Client: A glutamate sits on a strand of my target, within reach of two nanobody loops. The target is an alpha-L-rhamnosidase C-terminal domain-containing protein from Companilactobacillus kimchii, possibly just one domain of it.

Target sequence: MVENIGGLSPIDPGYRKFKVVIPNDSRFSSSKLNYQSSNGLIKVNWKRVADKLMVQIHVPFNTTAQLIIKRKIKELGSGDYEFNV

Starting nanobody: QVQLVESGGGLVQAGGSLRLSCAASGRTFSDYGFGWFRQAQGKEREFVATISLFDGRPYYTNSVKGRFTISRDDATNTVYLQMNSLKPEDTAIYYCAAFPASDIVPISDEGDYDYWGQGTQVTVSS

Folding the sequences together gives this model.
Amino acid sequence: MVENIGGLSPIDPGYRKFKVVIPNDSRFSSSKLNYQSSNGLIKVNWKRVADKLMVQIHVPFNTTAQLIIKRKIKELGSGDYEFNV
Amino acid sequence: QVQLVESGGGLVQAGGSLRLSCAASGRTFSDYGFGWFRQAQGKEREFVATISLFDGRPYYTNSVKGRFTISRDDATNTVYLQMNSLKPEDTAIYYCAAFPASDIVPISDEGDYDYWGQGTQVTVSS
């Protein structure tokens, strides 16, 4: 069974490497996800404000995220990220 | 591009207060994230504070929590750092810095801020 929680899914066991899909569907206005993996807390929050999609992501220490947003793929090392698209 | 100019630094007694200002010109806050960094003599530059692009919540390094307050004024495109209860270890050059809000970069790492002011000296005497 493939685990997919709000656009979050593992690539490596324990979410050492994981995938984050931010939906490109205007019917959804926001999402707040905190997931405690065996390798640390993953935070994925986003919201639409006017014509911008605002995103906040926490990638745990010694983990890597593959972010998929608006048909773009970006690899993120550990850290805290905030950006608009 | 954005241009950043800090002001408000100076000499102050321990326990005193200063308010730093960072005037941003060119583009406004809606295009950038902002942070304050500081560098003491002989030390690496360190993160001090930022305002979340996401929810407007402030973030601080642990050594300044409860004493420093970051804020912004959209009408004047200015970011402030109110520094209360100053200690001699707060002595440093303080820098305002910015990164494009469209960049997907870590917000607490100085290496990811693209635009920097000239810095303003804060000296806290004991």

How do they meet?

Consultant: Every structure and binding effect here is a computational judgment from a model's assessment of the interface, with nothing measured. Numbering runs sequentially along each chain, without an antibody scheme.

That glutamate is Glu82. In the binder's CDR2 loop, Ser52 and the Leu53 backbone hydrogen-bond to it, Tyr59 bonds to target Gln56, and Phe54 lies across target strand residues Asn45 to Lys47 and Met54 to Gln56. The CDR3 loop follows the target from Asp80 to Asn84. Each step modifies the working design, meaning the best so far.

Client: What does aspartate 103 to threonine do in CDR3?

Consultant: Predicted affinity is about the same, so the working design stays. Both residues only graze target Glu82 and Phe83, which suggests the negative charge contributes little.

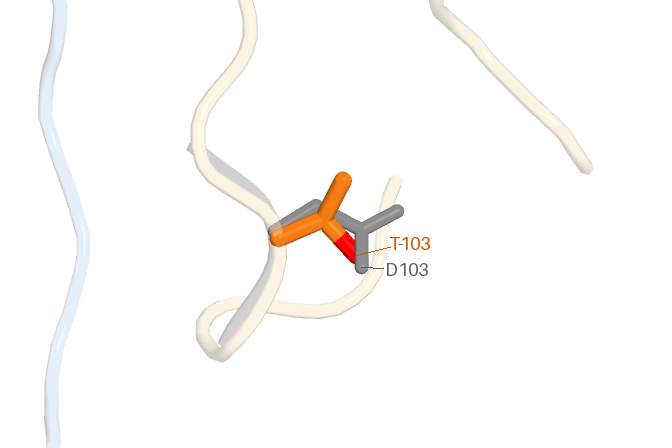
Aspartate 103 to threonine, with the old side chain gray and the new orange; target residues, blue in close-ups, are too distant to appear here. Here and below, any dashes link polar atoms that lie close in one sampled model; the text goes by what most predictions agree on, which may be fewer bonds.

Client: And isoleucine 104 to leucine, next door?

Consultant: It is predicted to impair binding. Ile104 nestles against target Leu67, Lys74, Leu76 and Phe83, whereas the leucine variant cannot be placed reliably. Since leucine is similarly greasy, this largely hydrophobic patch may prefer isoleucine's shape.

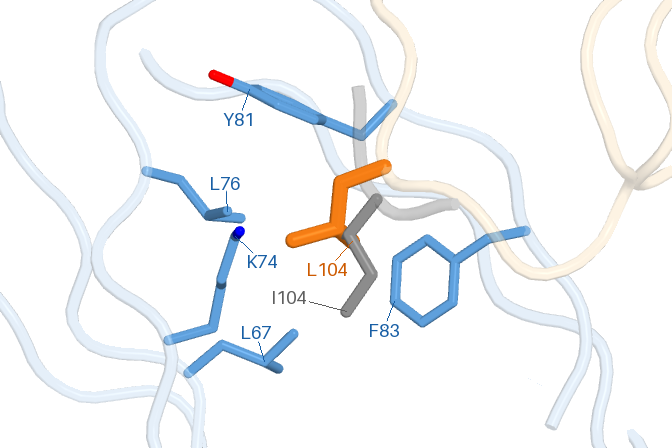
Isoleucine 104 to leucine, overlaid on the earlier pose, with target Leu67, Lys74, Leu76 and Phe83.

Client: What about serine 102 to glycine, also in CDR3?

Consultant: Predicted affinity is lower. Ser102 only brushes target Asn84, so contacts hardly explain why the variant's placement becomes uncertain. Glycine might make the loop too flexible.

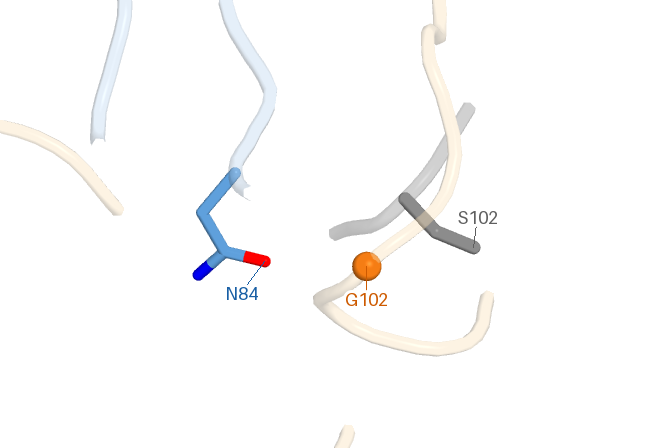
Serine 102 to glycine, beside target Asn84.

Client: How does isoleucine 104 to threonine fare?

Consultant: It is inferior by the score, with no dependable bound arrangement. Threonine branches as isoleucine does but is smaller and polar, probably a poor match for target Leu76 and Phe83. Taken with leucine, this suggests that both shape and hydrophobic bulk matter.

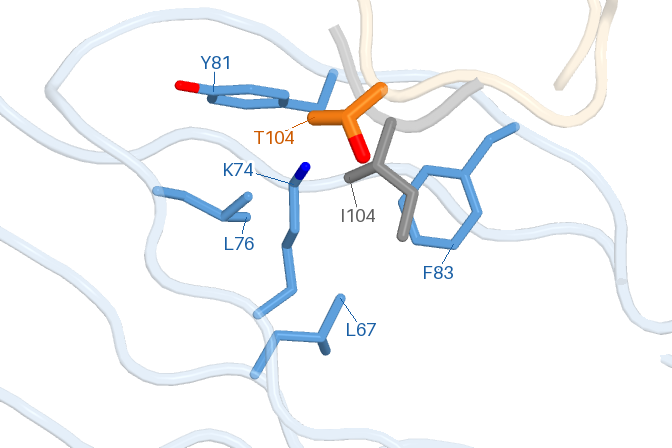
Isoleucine 104 to threonine, overlaid on the earlier pose, with target Leu67, Lys74, Leu76 and Phe83.

Client: Over in CDR2, phenylalanine 54 to leucine?

Consultant: Predicted affinity drops. Binder Phe54 covers the target strands around Trp46 and Val55, and its backbone bonds to target Lys47. With leucine, the model is unsure where the binder sits. A hydrophobic side chain apparently falls short without the broad, flat ring.

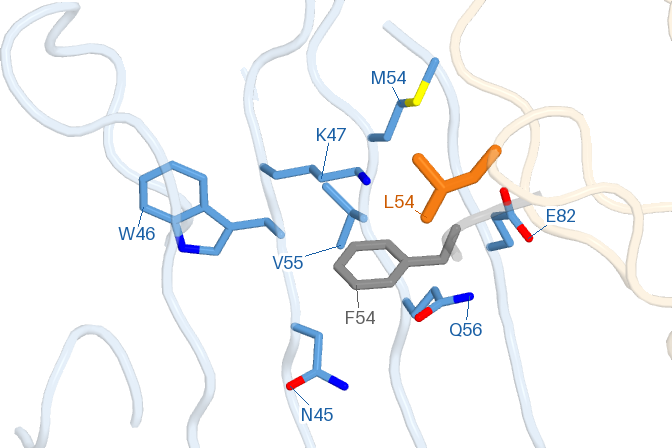
Phenylalanine 54 to leucine, with target Asn45 to Lys47 and Met54 to Gln56.

Client: And phenylalanine 54 to asparagine?

Consultant: This substitution is predicted to impair binding and yields no trustworthy pose. A small polar amide presumably cannot replace the ring's packing across those strands.

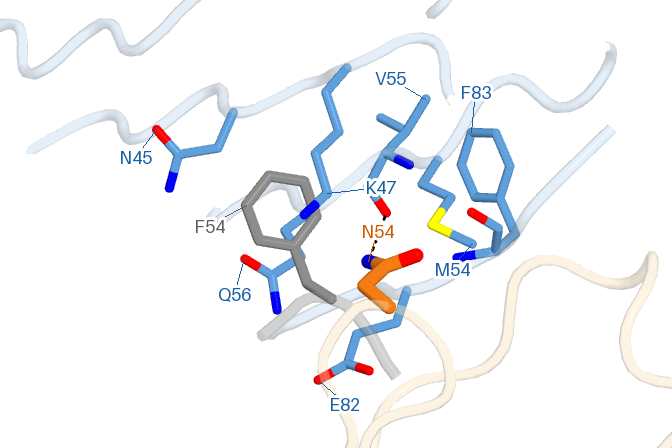
Phenylalanine 54 to asparagine, with target Asn45, Lys47, Met54 and Gln56.

Client: In CDR3, what comes of aspartate 103 to glycine?

Consultant: It is inferior by the score. Aspartate's faint contact with target Glu82 and Phe83 gives way to an uncertain placement. Because threonine is tolerated, added backbone freedom is a likelier cause than lost charge.

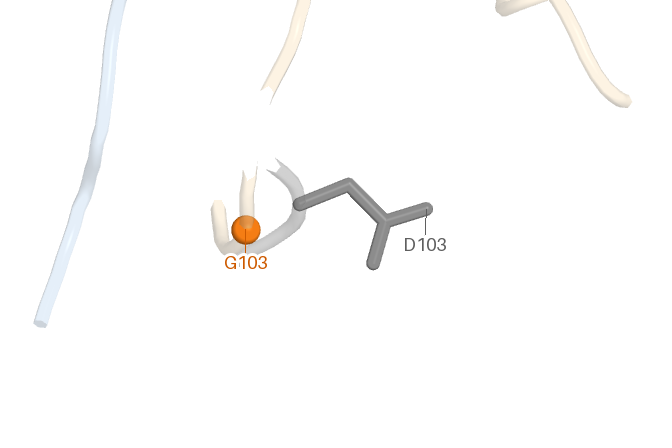
Aspartate 103 to glycine, with no target residue near enough to draw.

Client: And aspartate 103 to phenylalanine?

Consultant: Predicted affinity is lower, and no reliable pose shows the ring making use of nearby target Phe83. The variants here together hint that a modest polar side chain suits the loop. The starting sequence remains the working design.

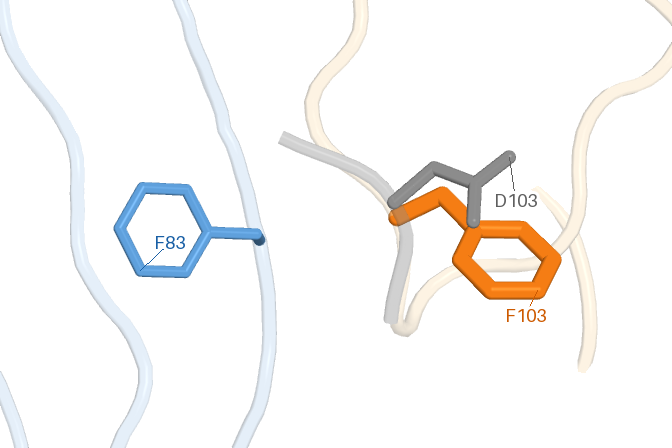
Aspartate 103 to phenylalanine, near target Phe83.

Client: Further along CDR3, proline 106 to arginine?

Consultant: That is predicted to improve binding, and it enters the working design. Proline rests against target Tyr81. Arginine keeps that packing, extends it to target Gly79, and hydrogen-bonds to Tyr81 and the backbone of target Ser78, in a loop. Its reach and hydrogen-bond donors plausibly account for the gain. Elsewhere, binder Val105 gains a backbone pairing with target Glu82, while binder Ile104 loses touch with target Leu67.

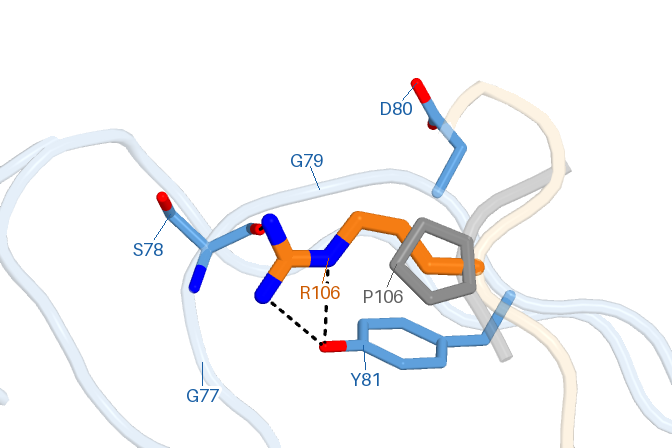
Proline 106 to arginine, with target Gly77 through Tyr81.

Client: What happens with serine 52 to glycine in CDR2?

Consultant: Predicted affinity is higher, so Gly52 is carried forward. Serine's hydrogen bond to target Glu82 disappears and glycine scarcely reaches it, but binder Tyr59 now packs against that glutamate and bonds to it. Removing the side chain may let the tyrosine settle in.

There are apparent costs: binder Asp55 comes close to the like-charged Glu82, which also loses its backbone bond with binder Val105 and its packing with binder Ile107.

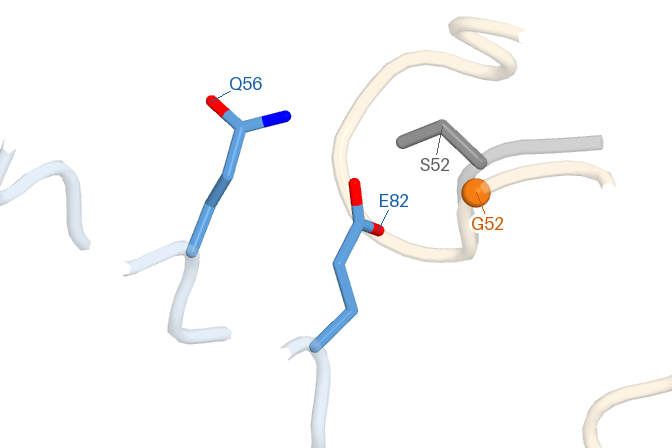
Serine 52 to glycine, with target Gln56 and Glu82.

Client: How about arginine 106 to tyrosine?

Consultant: It is far inferior by the score, and Arg106 stays. Arginine bonds to target Ser78 and Tyr81, while the tyrosine variant has no convincing placement. A rigid ring probably cannot reproduce what the long, flexible side chain does.

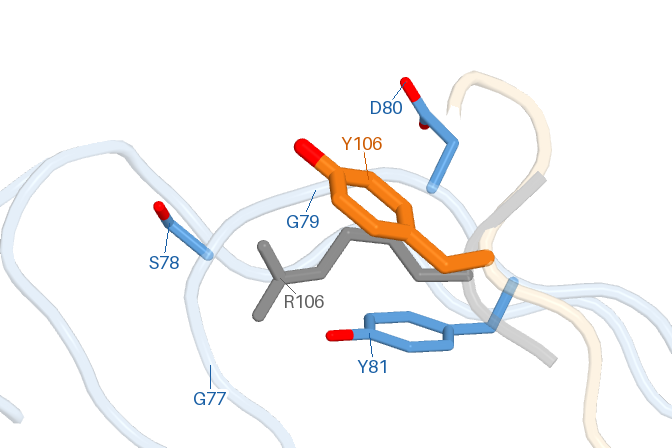
Arginine 106 to tyrosine, with target Gly77 through Tyr81.

Client: In CDR2, arginine 57 to lysine?

Consultant: Predicted affinity is essentially unchanged, and arginine remains. Arg57 lies near the like-charged target Lys43, whereas lysine makes no lasting target contact. Either long, positive side chain seems acceptable.

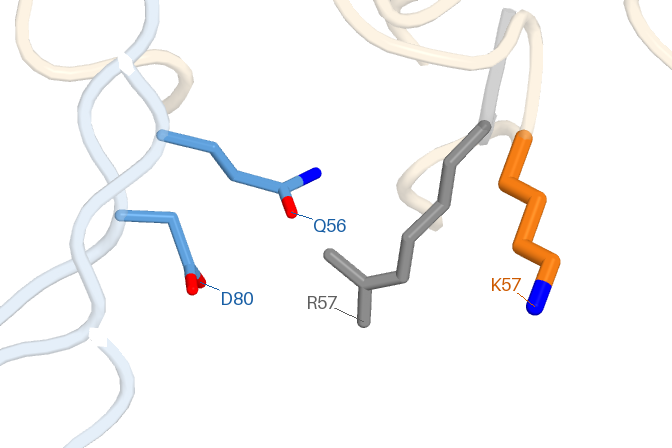
Arginine 57 to lysine, with target Gln56 and Asp80.

Client: What does phenylalanine 99 to tyrosine do in CDR3?

Consultant: This step is superior by the score, and Tyr99 joins the working design. Phenylalanine merely skims target Glu82, but tyrosine hydrogen-bonds to its backbone. The added hydroxyl likely supplies a polar anchor while preserving the ring.

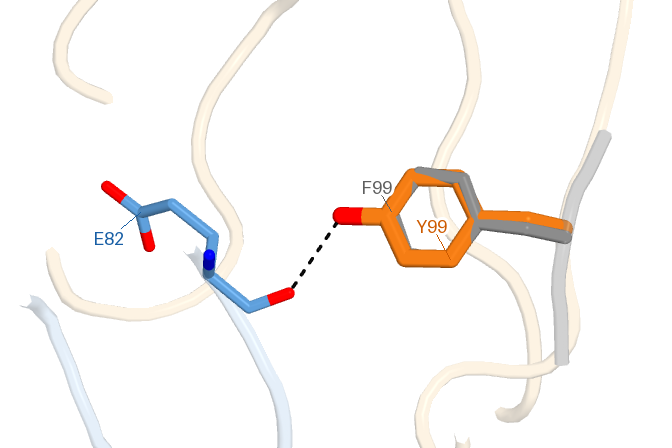
Phenylalanine 99 to tyrosine, beside target Glu82.

Client: And tyrosine 59 to tryptophan in CDR2?

Consultant: Predicted affinity is far lower. Tyr59 bonds to target Gln56 and Glu82 and leans on Asp80 and Glu82. Tryptophan retains the Asp80 packing and a Glu82 bond but gives up the rest, and binder Tyr99 loses its bond to the Glu82 backbone. The larger ring seems unable to bridge the two strands as tyrosine does.

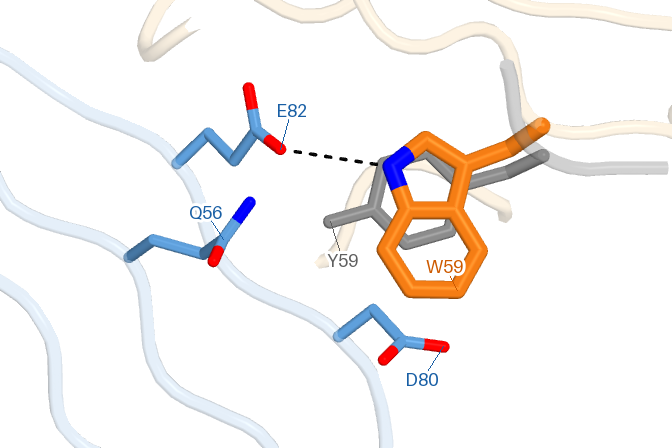
Tyrosine 59 to tryptophan, with target Gln56, Asp80 and Glu82.

Client: What about arginine 57 to proline?

Consultant: It is predicted to impair binding. Like lysine, proline avoids target Lys43 and has no persistent contact, so the cause probably lies in how it bends the loop. Binder Asp55 trades its unfavorable approach to target Glu82 for a salt bridge with target Lys47. Yet binder Phe54 loses its backbone bond to Lys47, and binder Tyr99 its bond to Glu82. Those losses may outweigh the friendlier charges.

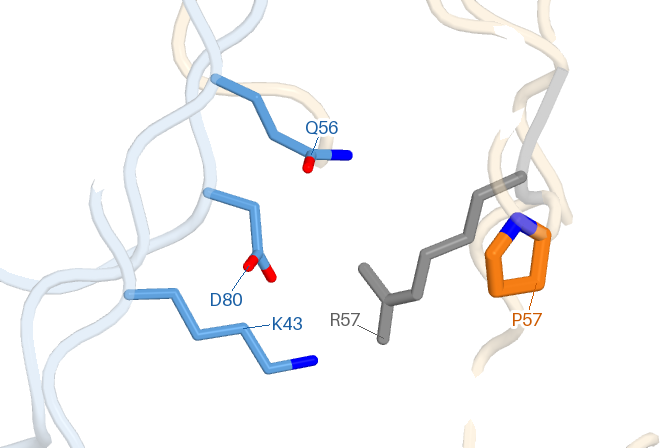
Arginine 57 to proline, with target Lys43, Gln56 and Asp80.

Client: In CDR3, proline 100 to asparagine?

Consultant: Predicted affinity rises, and the working design takes Asn100. Proline has no stable target contact, whereas asparagine's backbone bonds to target Asn84. Replacing proline frees the backbone and restores its amide hydrogen, which may matter more than the new side chain.

Binder Phe54 also gains packing against target Glu82, and binder Ala101 against target Phe83. Binder Tyr99 shifts its bond from Glu82's backbone to its side chain, while a salt bridge from binder Asp31 to target Lys52 is lost.

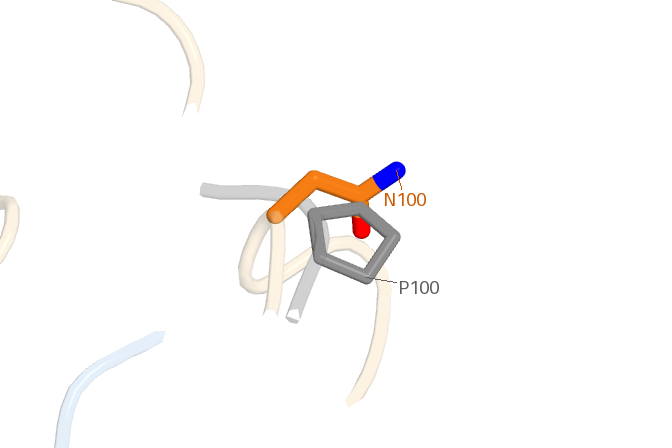
Proline 100 to asparagine, with the old binder overlaid on the new pose and no target residue near enough to draw.

Client: In this background, how does phenylalanine 54 to asparagine fare?

Consultant: It is predicted to impair binding severely. Phe54 now touches target Glu82 as well as the strands around Trp46 and Val55, and the variant again lacks a reliable pose. The accumulated substitutions apparently cannot compensate for the ring.

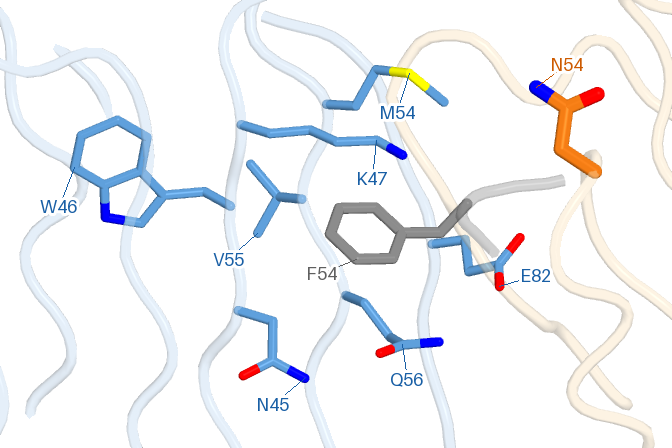
Phenylalanine 54 to asparagine, overlaid on the earlier pose, with target Trp46, Lys47, Met54 and Glu82.

Client: What if we revert tyrosine 99 to phenylalanine?

Consultant: The two are about level by the score, so Tyr99 stays. Its bond to target Glu82 dwindles to a light touch, binder Phe54 stops packing on Glu82, and binder Asn100 loses its bond to target Asn84. The contacts do not explain why this costs so little. The hydroxyl's earlier benefit may depend on the neighboring residue, then a proline.

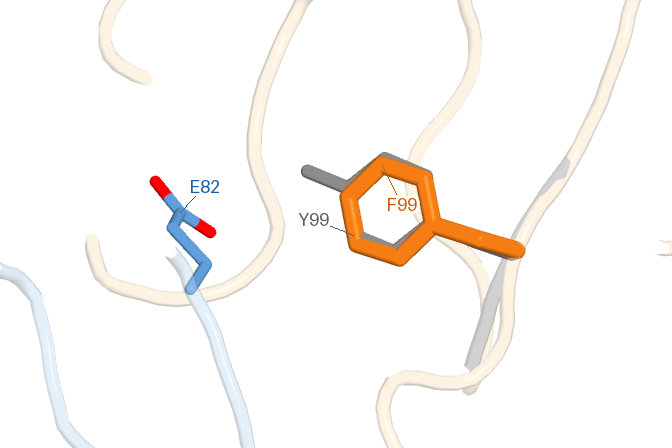
Tyrosine 99 to phenylalanine, beside target Glu82.

Client: And phenylalanine 54 to serine?

Consultant: Predicted affinity is much lower, with no credible bound arrangement. Serine is presumably too small to cover the target surface around Trp46 and Val55, consistent with the leucine and asparagine results.

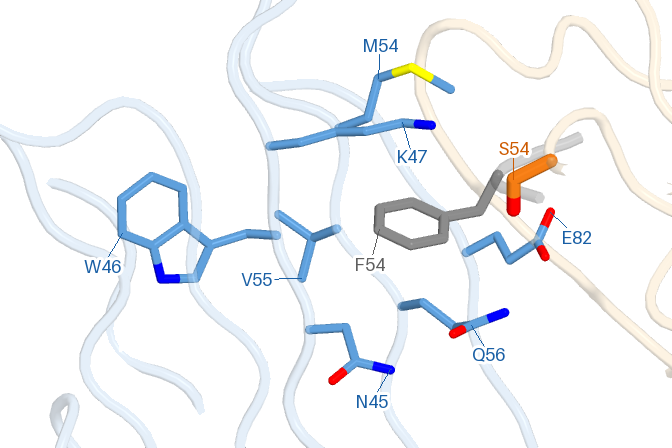
Phenylalanine 54 to serine, overlaid on the earlier pose, with target Trp46, Lys47, Met54 and Glu82.

Client: Which design comes out best overall?

Consultant: The one combining serine 52 to glycine, phenylalanine 99 to tyrosine, proline 100 to asparagine and proline 106 to arginine. Its predicted affinity is far higher than the starting design's, and its interface is modelled with confidence.

Final sequence: QVQLVESGGGLVQAGGSLRLSCAASGRTFSDYGFGWFRQAQGKEREFVATIGLFDGRPYYTNSVKGRFTISRDDATNTVYLQMNSLKPEDTAIYYCAAYNASDIVRISDEGDYDYWGQGTQVTVSS

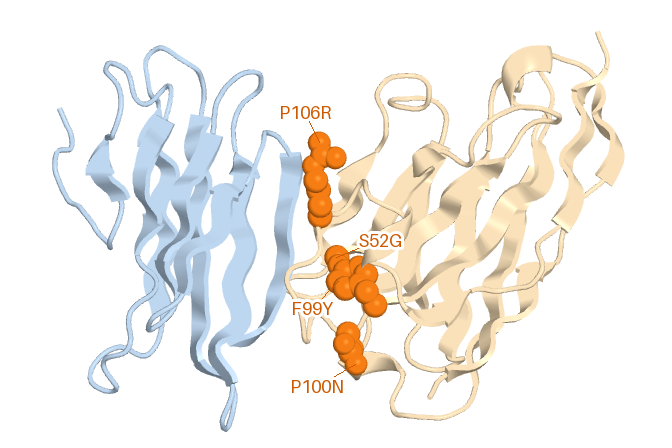
The whole final complex, with the target pale blue, the binder pale orange and side chains that differ from the start as orange spheres.

Client: So what does this target want from a binder?

Consultant: The predictions favor two hydrophobic anchors: a phenylalanine ring at binder position 54 across the target strands, and isoleucine at 104 against target Lys74, Leu76, Tyr81 and Phe83. They also favor a CDR3 backbone that pairs with the target strand, with binder Ala101, Val105 and Ile107 meeting target Asn84, Glu82 and Asp80 respectively.

For polar contacts, they favor binder Tyr59 bridging target Gln56 and Glu82, with glycine at 52 apparently making room, and binder Arg106 reaching the backbone of target Ser78. Asparagine is preferred to proline at 100, after which either tyrosine or phenylalanine serves at 99. Position 57 accepts arginine or lysine, and 103 accepts aspartate or threonine.

The predictions argue against shrinking or reshaping either anchor, and against tryptophan at 59, tyrosine at 106, phenylalanine at 103, proline at 57, and glycine at 102 or 103.